Reshaping a nanobody against mannitol dehydrogenase

A phenylalanine, set among acidic residues on a helix, is the landmark of this site on NADP-dependent mannitol dehydrogenase from Basidiomycota. Around it lie loops carrying arginines, valines and a lysine. The binder is a nanobody, a single antibody domain with three binding loops, CDR1 to CDR3. All structures and outcomes here are computed, so a model and not an experiment decides each verdict.

Target sequence: MAPGFTISFVNKTIIVTGGNRGIGLAFTRAVAAAGANVAVIYRSAKDAVEVTEKVGKEFGVKTKAYQCDVSNTDIVTKTIQQIDADLGAISGLIANAGVSVVKPATELTHEDFKFVYDVNVFGVFNTCRAVAKLWLQKQQKGSIVVTSSMSSQIINQSSLNGSLTQVFYNSSKAACSNLVKGLAAEWASAGIRVNALSPGYVNTDQTAHMDKKIRDHQASNIPLNRFAQPEEMTGQAILLLSDHATYMTGGEYFIDGGQLIW

Starting nanobody: QVQLVESGGGLVQVGGSLRLSCVVSGSIFDDDTVGWYRQAPGKRREMVADIYYNDRTYYAGSVKGRFTISRDNAKKTSYLQMNNVKPEDTGVYYCRLYNFLSYWGQGTQVTVSS

Predicted starting complex, target first:
Amino acid sequence: MAPGFTISFVNKTIIVTGGNRGIGLAFTRAVAAAGANVAVIYRSAKDAVEVTEKVGKEFGVKTKAYQCDVSNTDIVTKTIQQIDADLGAISGLIANAGVSVVKPATELTHEDFKFVYDVNVFGVFNTCRAVAKLWLQKQQKGSIVVTSSMSSQIINQSSLNGSLTQVFYNSSKAACSNLVKGLAAEWASAGIRVNALSPGYVNTDQTAHMDKKIRDHQASNIPLNRFAQPEEMTGQAILLLSDHATYMTGGEYFIDGGQLIW
Amino acid sequence: QVQLVESGGGLVQVGGSLRLSCVVSGSIFDDDTVGWYRQAPGKRREMVADIYYNDRTYYAGSVKGRFTISRDNAKKTSYLQMNNVKPEDTGVYYCRLYNFLSYWGQGTQVTVSS
């Protein structure tokens, strides 16, 4: 019995930054389920090692957690080199690490800006650059998926609760989405593809604490009338990382339940 | 459920010291930013200090040099060390946890007396 359409990452290594929780963990699990060895990059959460090991055992692949502040160039460079040594040739990156500061604009500080931009903009660039340098040196093709957000294009709001006060997050994701276009253009001749994946509202442990009235109202502004599950982000990421997406580069792919078109 | 509980408030003499604590449950904590805010009677709530996951800090001008924010990730706790307190430091002090959402504690009263 022949299978239908399948995507396999057997004997490939995929890096997932922020891959230990939320949408990042869904990415980690999805690429592992497709047969990839997975390097999870995390900042400080102590459970990241245990979570990563559980994924490797569950799917029968090699996994390892690497503590690395993506905004630190030297640490990122060393970490990418160590991943290559530990897990084998890197074929893909999901640059998913991100942070936000929810404050009114009149209360935001320059330190809030540095915090958000160091991770969401420079950290994404830094990680992409480190992986691309390795690929260019080896004359190896590869695929990068950057987690942006629908907030790169629209502002989260409702008539019930007003605007979500995260102007540095929103602007950093717009910078992220544009960064993807520039990197895609520069690296296309080397066979390195770079694409953005832009989630809408997703049910995570953090959104589970949202006021039900507000959550239901936000969901009503989405054509599919619900928040996504983290796993619903993974199909597009798997496709973009695969050899079935060889003509896809420089794109931004929204997984937002249709929210942007309303 | 994310919960924040402040403690350590009370009466303190001008020029004295006091340490506030904020214990967080229901969150990983390690990657979150912790802020301290205060509200004097009849005034708007104002930012006092922030601490980020990498221990970088920010202080309002009115407390810089006198207050120190810190965190202990193992205990999921932030501290605000208040030194050389002044009458204008009187108010209810709130801790705030934020990342992609924002959470507040119940507050703890600090009263500075001569």

Numbering runs sequentially along each chain and follows no antibody scheme. At the start, CDR1 faces the target's Arg21, Arg43 and Ser44, CDR2 covers its Phe115 helix, and CDR3 lies between its Val99 to Lys103 loop and Gln206. All substitutions are in the nanobody, and each mutant is compared with the parent, the best design so far.

Mutant 1. What happens on changing aspartate 31 to glycine in CDR1 and tyrosine 52 to arginine in CDR2? Prediction: the pair is strongly deleterious. In the parent, Asp31 forms salt bridges with target Arg21 and Arg43, while Tyr52 rests against target Glu111, Asp112 and Phe115 and hydrogen bonds to Asp112. The model cannot place the mutant reliably. Glycine removes a charge and arginine replaces a flat ring with a flexible chain, so either could be responsible.

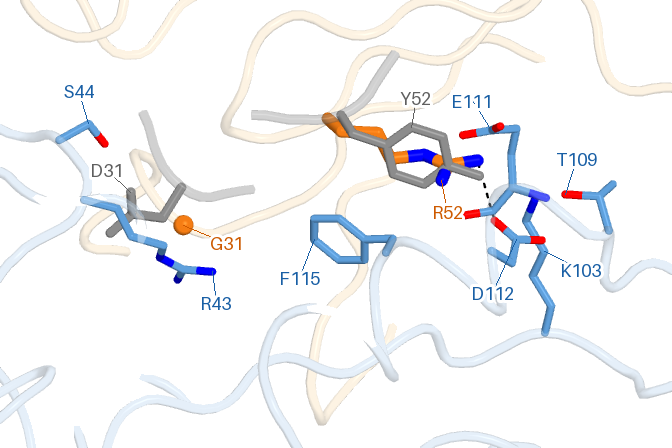
Tyrosine 52 to arginine and aspartate 31 to glycine near target Arg43, Asp112 and Phe115, with old side chains gray, new ones orange and target residues blue. Each close-up shows one of several predicted models, with close polar atoms joined by dashes; a bond that most other predictions lack is treated as absent in the text.

Mutant 2. How does tyrosine 52 to phenylalanine fare alone? Prediction: the mutant is far less likely to bind, by the model. No dependable binding position emerges, although only a hydroxyl is removed. Tyr52 hydrogen bonds to both the side chain and the backbone of target Asp112, which suggests that the ring needs this polar anchor.

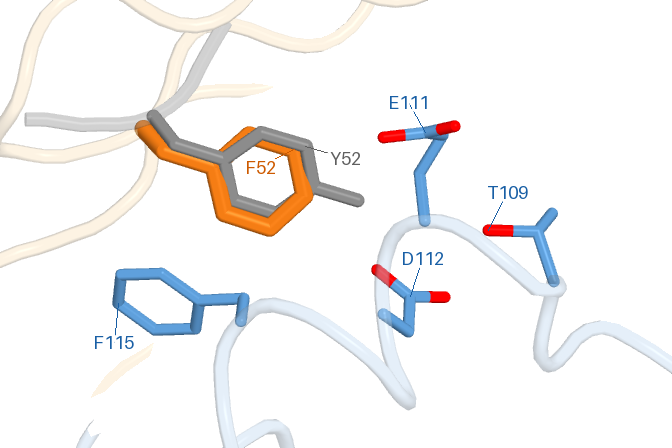
Tyrosine 52 to phenylalanine beside target Glu111, Asp112 and Phe115.

Mutant 3. What about aspartate 30 to serine in CDR1 with tyrosine 52 to asparagine? Prediction: this is expected to be a much weaker binder. The parent's Asp30 touches target Ser44 and Ala45, bonding to Ser44 through its backbone. Asparagine at 52 can donate hydrogen bonds but probably lacks tyrosine's reach and its surface against target Phe115. The complex is too uncertain to show new contacts, and the two effects cannot be separated.

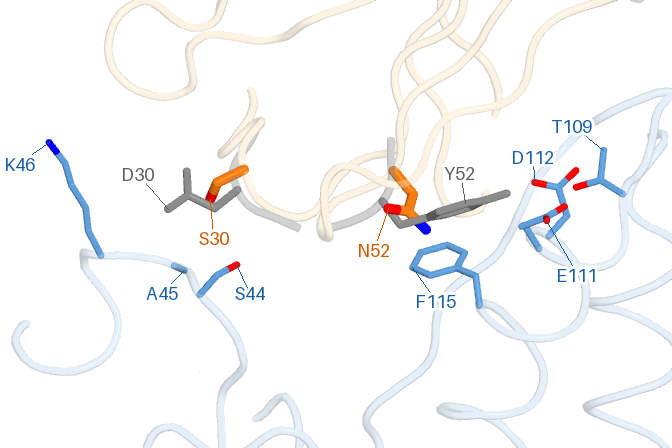
Tyrosine 52 to asparagine and aspartate 30 to serine, with target Ser44, Ala45, Asp112 and Phe115.

Mutant 4. What follows from tyrosine 53 to tryptophan in CDR2 and phenylalanine 100 to tyrosine in CDR3? Prediction: together they are highly deleterious. Tyr53 sits against target Arg43, Asp69 and Phe115, and Phe100 nestles among target Val99, Ser100, Tyr169 and Gln206. Both replacements are larger, so crowding is plausible, but without a trustworthy complex this mutant cannot show where.

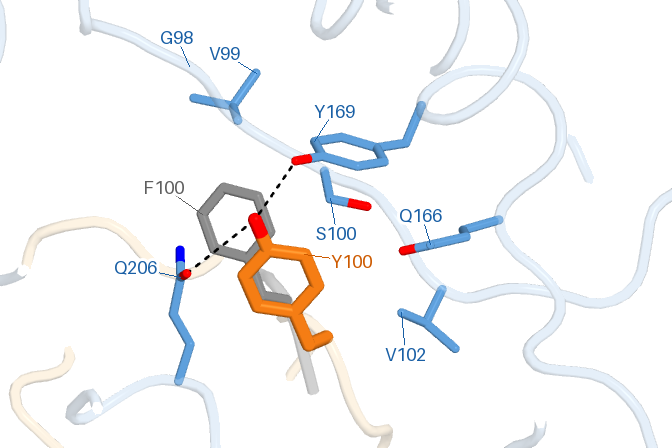
Phenylalanine 100 to tyrosine among target Val99, Ser100, Tyr169 and Gln206.

Mutant 5. How does the model treat aspartate 31 to tyrosine with tyrosine 103 to glutamate in CDR3? Prediction: binding becomes much less likely. Position 31 gives up the charge that pairs with the target's arginines. Position 103 gives up a ring that leans on target His209 and a hydrogen bond to the backbone of target Gln206. Either loss might explain why the nanobody finds no settled position.

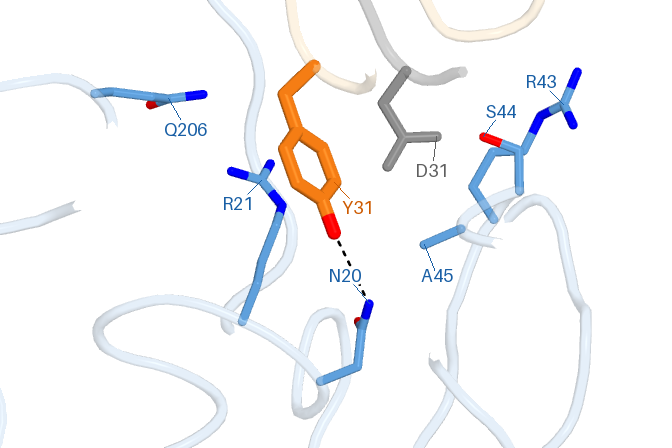
Aspartate 31 to tyrosine near target Arg21, Arg43 and Ser44.

Mutant 6. What comes of glycine 26 to leucine in CDR1 with tyrosine 52 to tryptophan? Prediction: a far weaker binder is expected, with no reliable placement. Gly26 only grazes target His209, though replacing a glycine can strain a loop. Tryptophan keeps position 52 aromatic but has no hydroxyl for target Asp112. That fits mutant 2, without clearing the leucine.

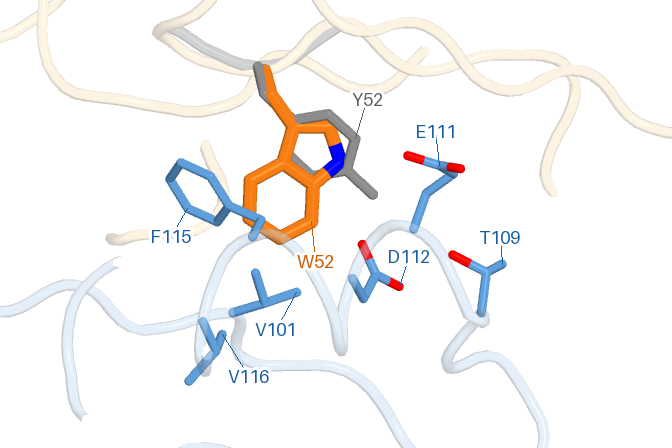
Tyrosine 52 to tryptophan, overlaid on the parent's pose, near target Glu111, Asp112 and Phe115.

Mutant 7. What does arginine 56 to tyrosine do in CDR2? Prediction: it is severely deleterious. Arg56 forms a salt bridge with target Asp118, which neutral tyrosine cannot reproduce, and the model no longer docks the nanobody convincingly. The acidic helix appears to favor a positive partner here.

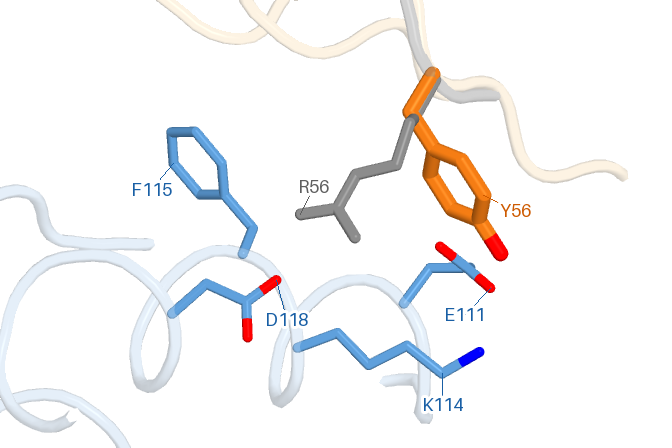
Arginine 56 to tyrosine, overlaid on the parent's pose, near target Glu111 and Asp118.

Mutant 8. And tyrosine 53 to tryptophan by itself? Prediction: the substitution is neutral. Trp53 still touches target Arg43, Asp69 and Phe115, though the hydrogen bond to Asp69 disappears, as does the one from binder Tyr103 to target Gln206. Position 53 therefore seems tolerant, which points to Tyr100, alone or in combination, as the trouble in mutant 4.

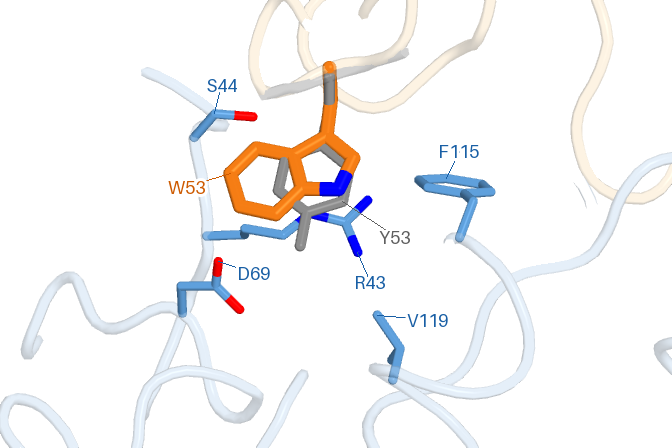
Tyrosine 53 to tryptophan beside target Arg43, Asp69 and Phe115.

Mutant 9. What is the effect of phenylalanine 100 to threonine with leucine 101 to tyrosine in CDR3? Prediction: the mutant is less likely to bind, by the model. Threonine probably underfills the space between target Val99, Tyr169 and Gln206. Leu101 only brushes target Val102, Gln206, Thr207 and Met210, and tyrosine adds bulk there. The mutant's placement is uncertain, and neither substitution can be singled out.

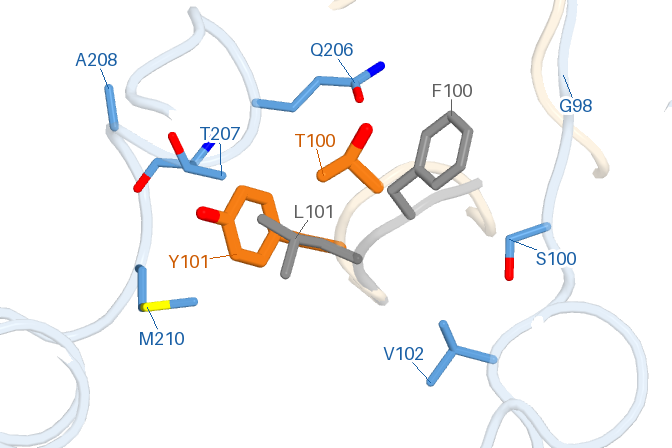
Phenylalanine 100 to threonine and leucine 101 to tyrosine, overlaid on the parent's pose, near target Ser100, Val102, Gln206 and Met210.

Mutant 10. Where does tyrosine 53 to serine lead? Prediction: it is beneficial, and this mutant becomes the parent. The ring's contacts with target Asp69 and Phe115 go, and Ser53 instead hydrogen bonds to target Arg43 through both side chain and backbone. Binder Asn54 now meets target Phe115 and binder Ile28 reaches target Asp205, while binder Asp30 leaves target Ser44 and binder Asp31 draws away from Arg43. A small polar residue seems to let the loops settle differently than either large ring does.

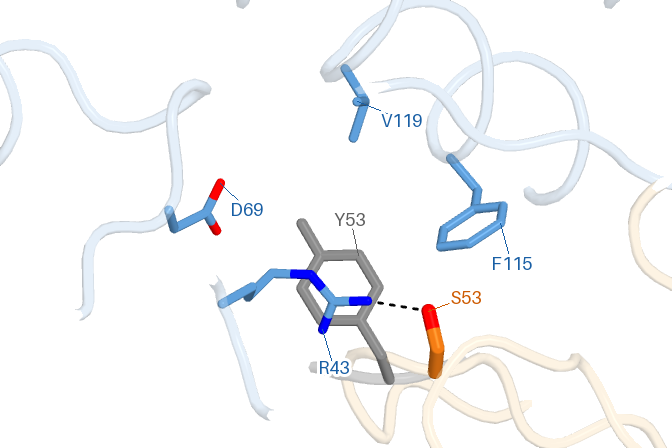
Tyrosine 53 to serine near target Arg43, Asp69 and Phe115.

Mutant 11. With Ser53 in place, what does tyrosine 52 to aspartate do? Prediction: expect a much weaker binder. The ring and its hydrogen bonds to target Asp112 are removed, and no credible complex remains. A negative charge facing target Glu111 and Asp112 probably adds repulsion to that loss.

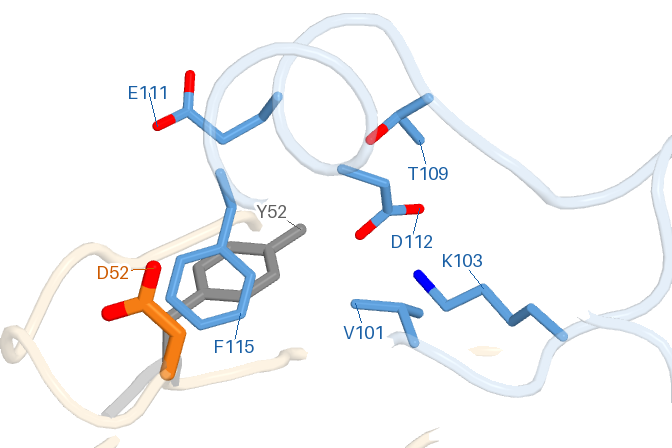
Tyrosine 52 to aspartate, overlaid on the parent's pose, near target Glu111, Asp112 and Phe115.

Mutant 12. How does tyrosine 52 to phenylalanine behave in this parent? Prediction: it is strongly deleterious here too. Tyr52 holds the same contacts with target Asp112 as it did originally, and without the hydroxyl the model again loses track of the complex. The rearrangement around Ser53 apparently offers no compensation.

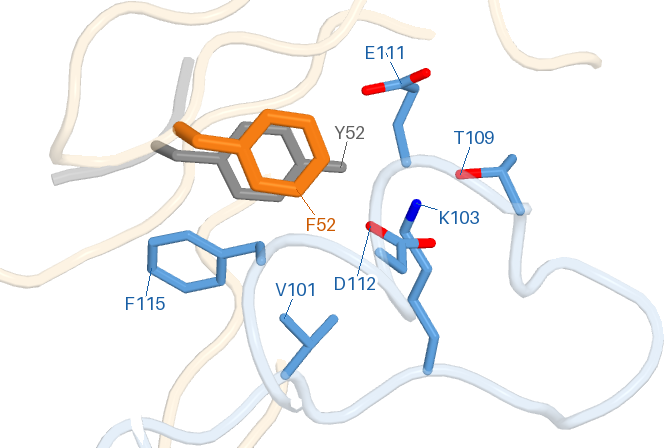
Tyrosine 52 to phenylalanine among target Thr109, Glu111, Asp112 and Phe115.

Mutant 13. What happens with isoleucine 28 to tyrosine in CDR1? Prediction: the mutant is expected to be a stronger binder and takes over as parent. Like isoleucine, Tyr28 lies against target Arg21 and Asp205, but it adds a hydrogen bond to Asp205. Binder Asp30 also gains a salt bridge with Arg21. An aromatic ring with a polar tip plausibly suits this charged patch better than a pure hydrocarbon.

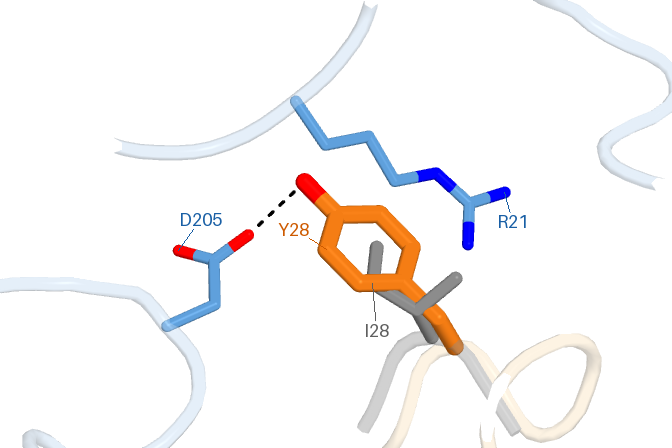
Isoleucine 28 to tyrosine beside target Arg21 and Asp205.

Mutant 14. What of tyrosine 28 to aspartate combined with tyrosine 52 to phenylalanine? Prediction: by the model, binding is far less likely, and the arrangement is unresolved. Asp28 removes the ring from target Arg21 and could repel target Asp205. However, Phe52 alone causes a large predicted loss in both earlier parents, so this says little about position 28.

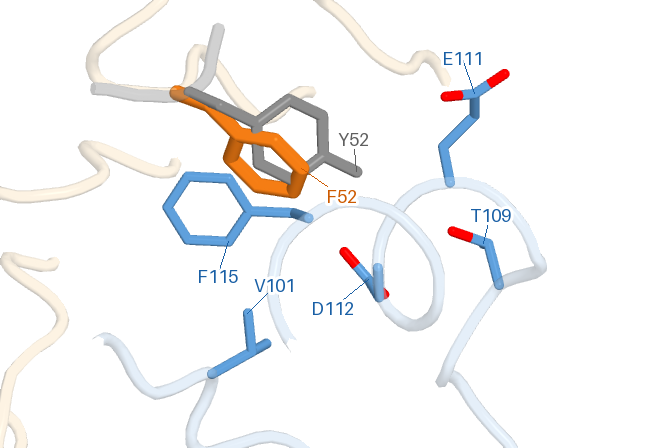
Tyrosine 52 to phenylalanine next to target Glu111, Asp112 and Phe115.

Mutant 15. What does asparagine 54 to aspartate change in CDR2? Prediction: it is deleterious. Asp54 touches target Arg43 and Phe115 just as asparagine does, and gains no salt bridge with the arginine. Although binder Tyr98 picks up target Val102, binder Tyr28 loses its hydrogen bond to target Asp205, Asp30 its salt bridge to target Arg21, and Ser53 its backbone bond to target Arg43. The added charge may sit poorly near target Asp69, though the local contacts do not explain these losses.

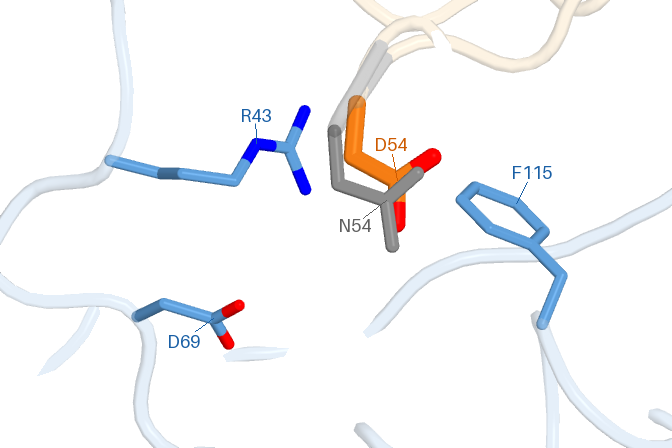
Asparagine 54 to aspartate near target Arg43, Asp69 and Phe115.

Mutant 16. How do aspartate 32 to tyrosine in CDR1 and tyrosine 98 to threonine in CDR3 turn out? Prediction: the pair is strongly beneficial and gives the new parent. Asp32 has no steady partner, whereas Tyr32 rests on target Gln206, as binder Asn99 now does too. Thr98 keeps Tyr98's contact with target Val101 but exchanges its hydrogen bond to target Lys103 for one to the backbone of target Val102. The gain comes even though binder Arg96 loses its salt bridge with target Glu107 and lies close to the like charge of Lys103. Adding one ring while removing another may improve the fit, but neither substitution can take the credit alone.

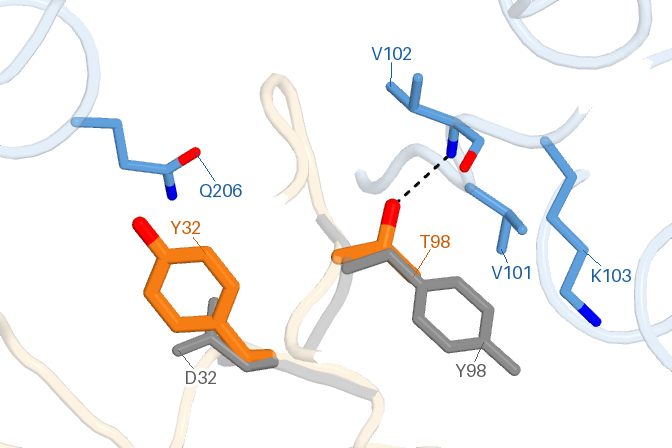
Tyrosine 98 to threonine and aspartate 32 to tyrosine, with target Val101, Val102, Lys103 and Gln206.

Mutant 17. What results from aspartate 31 to glutamate? Prediction: the effect is neutral, so the parent stays. Glu31 preserves the salt bridge with target Arg21, and its longer side chain also lies along that arginine. Either acid appears to serve.

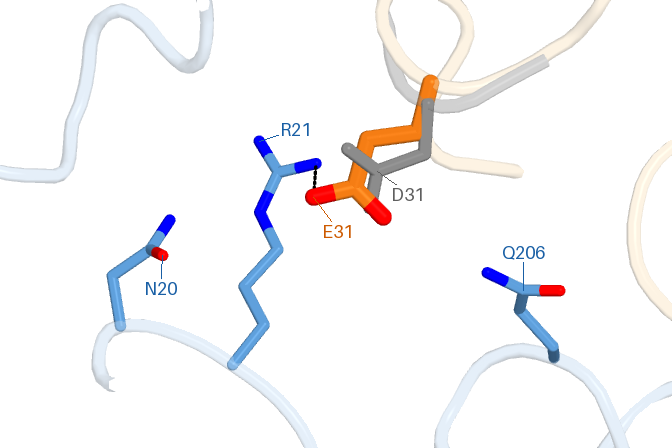
Aspartate 31 to glutamate beside target Arg21.

The best design overall is mutant 16, which carries isoleucine 28 to tyrosine, aspartate 32 to tyrosine, tyrosine 53 to serine and tyrosine 98 to threonine. Its interface is modelled with confidence, and it is predicted to be a much stronger binder than the starting nanobody.

Final nanobody: QVQLVESGGGLVQVGGSLRLSCVVSGSYFDDYTVGWYRQAPGKRREMVADIYSNDRTYYAGSVKGRFTISRDNAKKTSYLQMNNVKPEDTGVYYCRLTNFLSYWGQGTQVTVSS

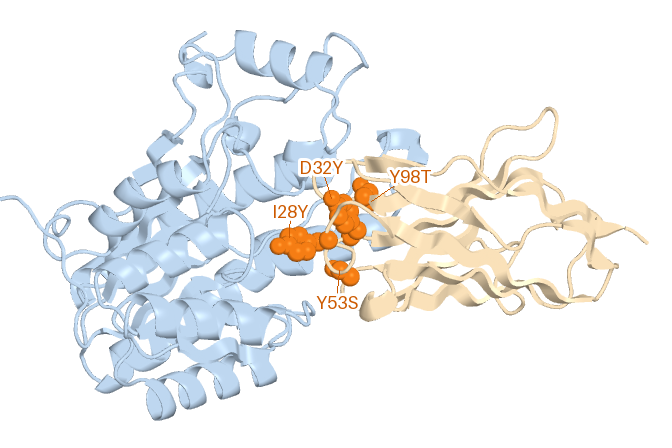
The whole final complex, with the target pale blue, the nanobody pale orange and side chains that differ from the start as orange spheres.

On the target's Phe115 helix, the predictions favor tyrosine at binder position 52, with its ring against the helix and its hydroxyl available to Asp112, and arginine at 56 facing Glu111 and Asp118. Between that helix and target Arg43, they favor a small polar serine at 53 and a neutral asparagine at 54. Around target Arg21 and Asp205, they favor tyrosine at 28, with acids retained at 30 and 31. Between the target's Val99 to Lys103 loop and Gln206, they favor Tyr32 and Thr98 as a pair and support keeping Phe100, although that evidence comes only from double mutants. The changes to avoid, by the model, are replacing Tyr52 even with phenylalanine, trading the charge at 56 for a ring, and putting an acid at 54.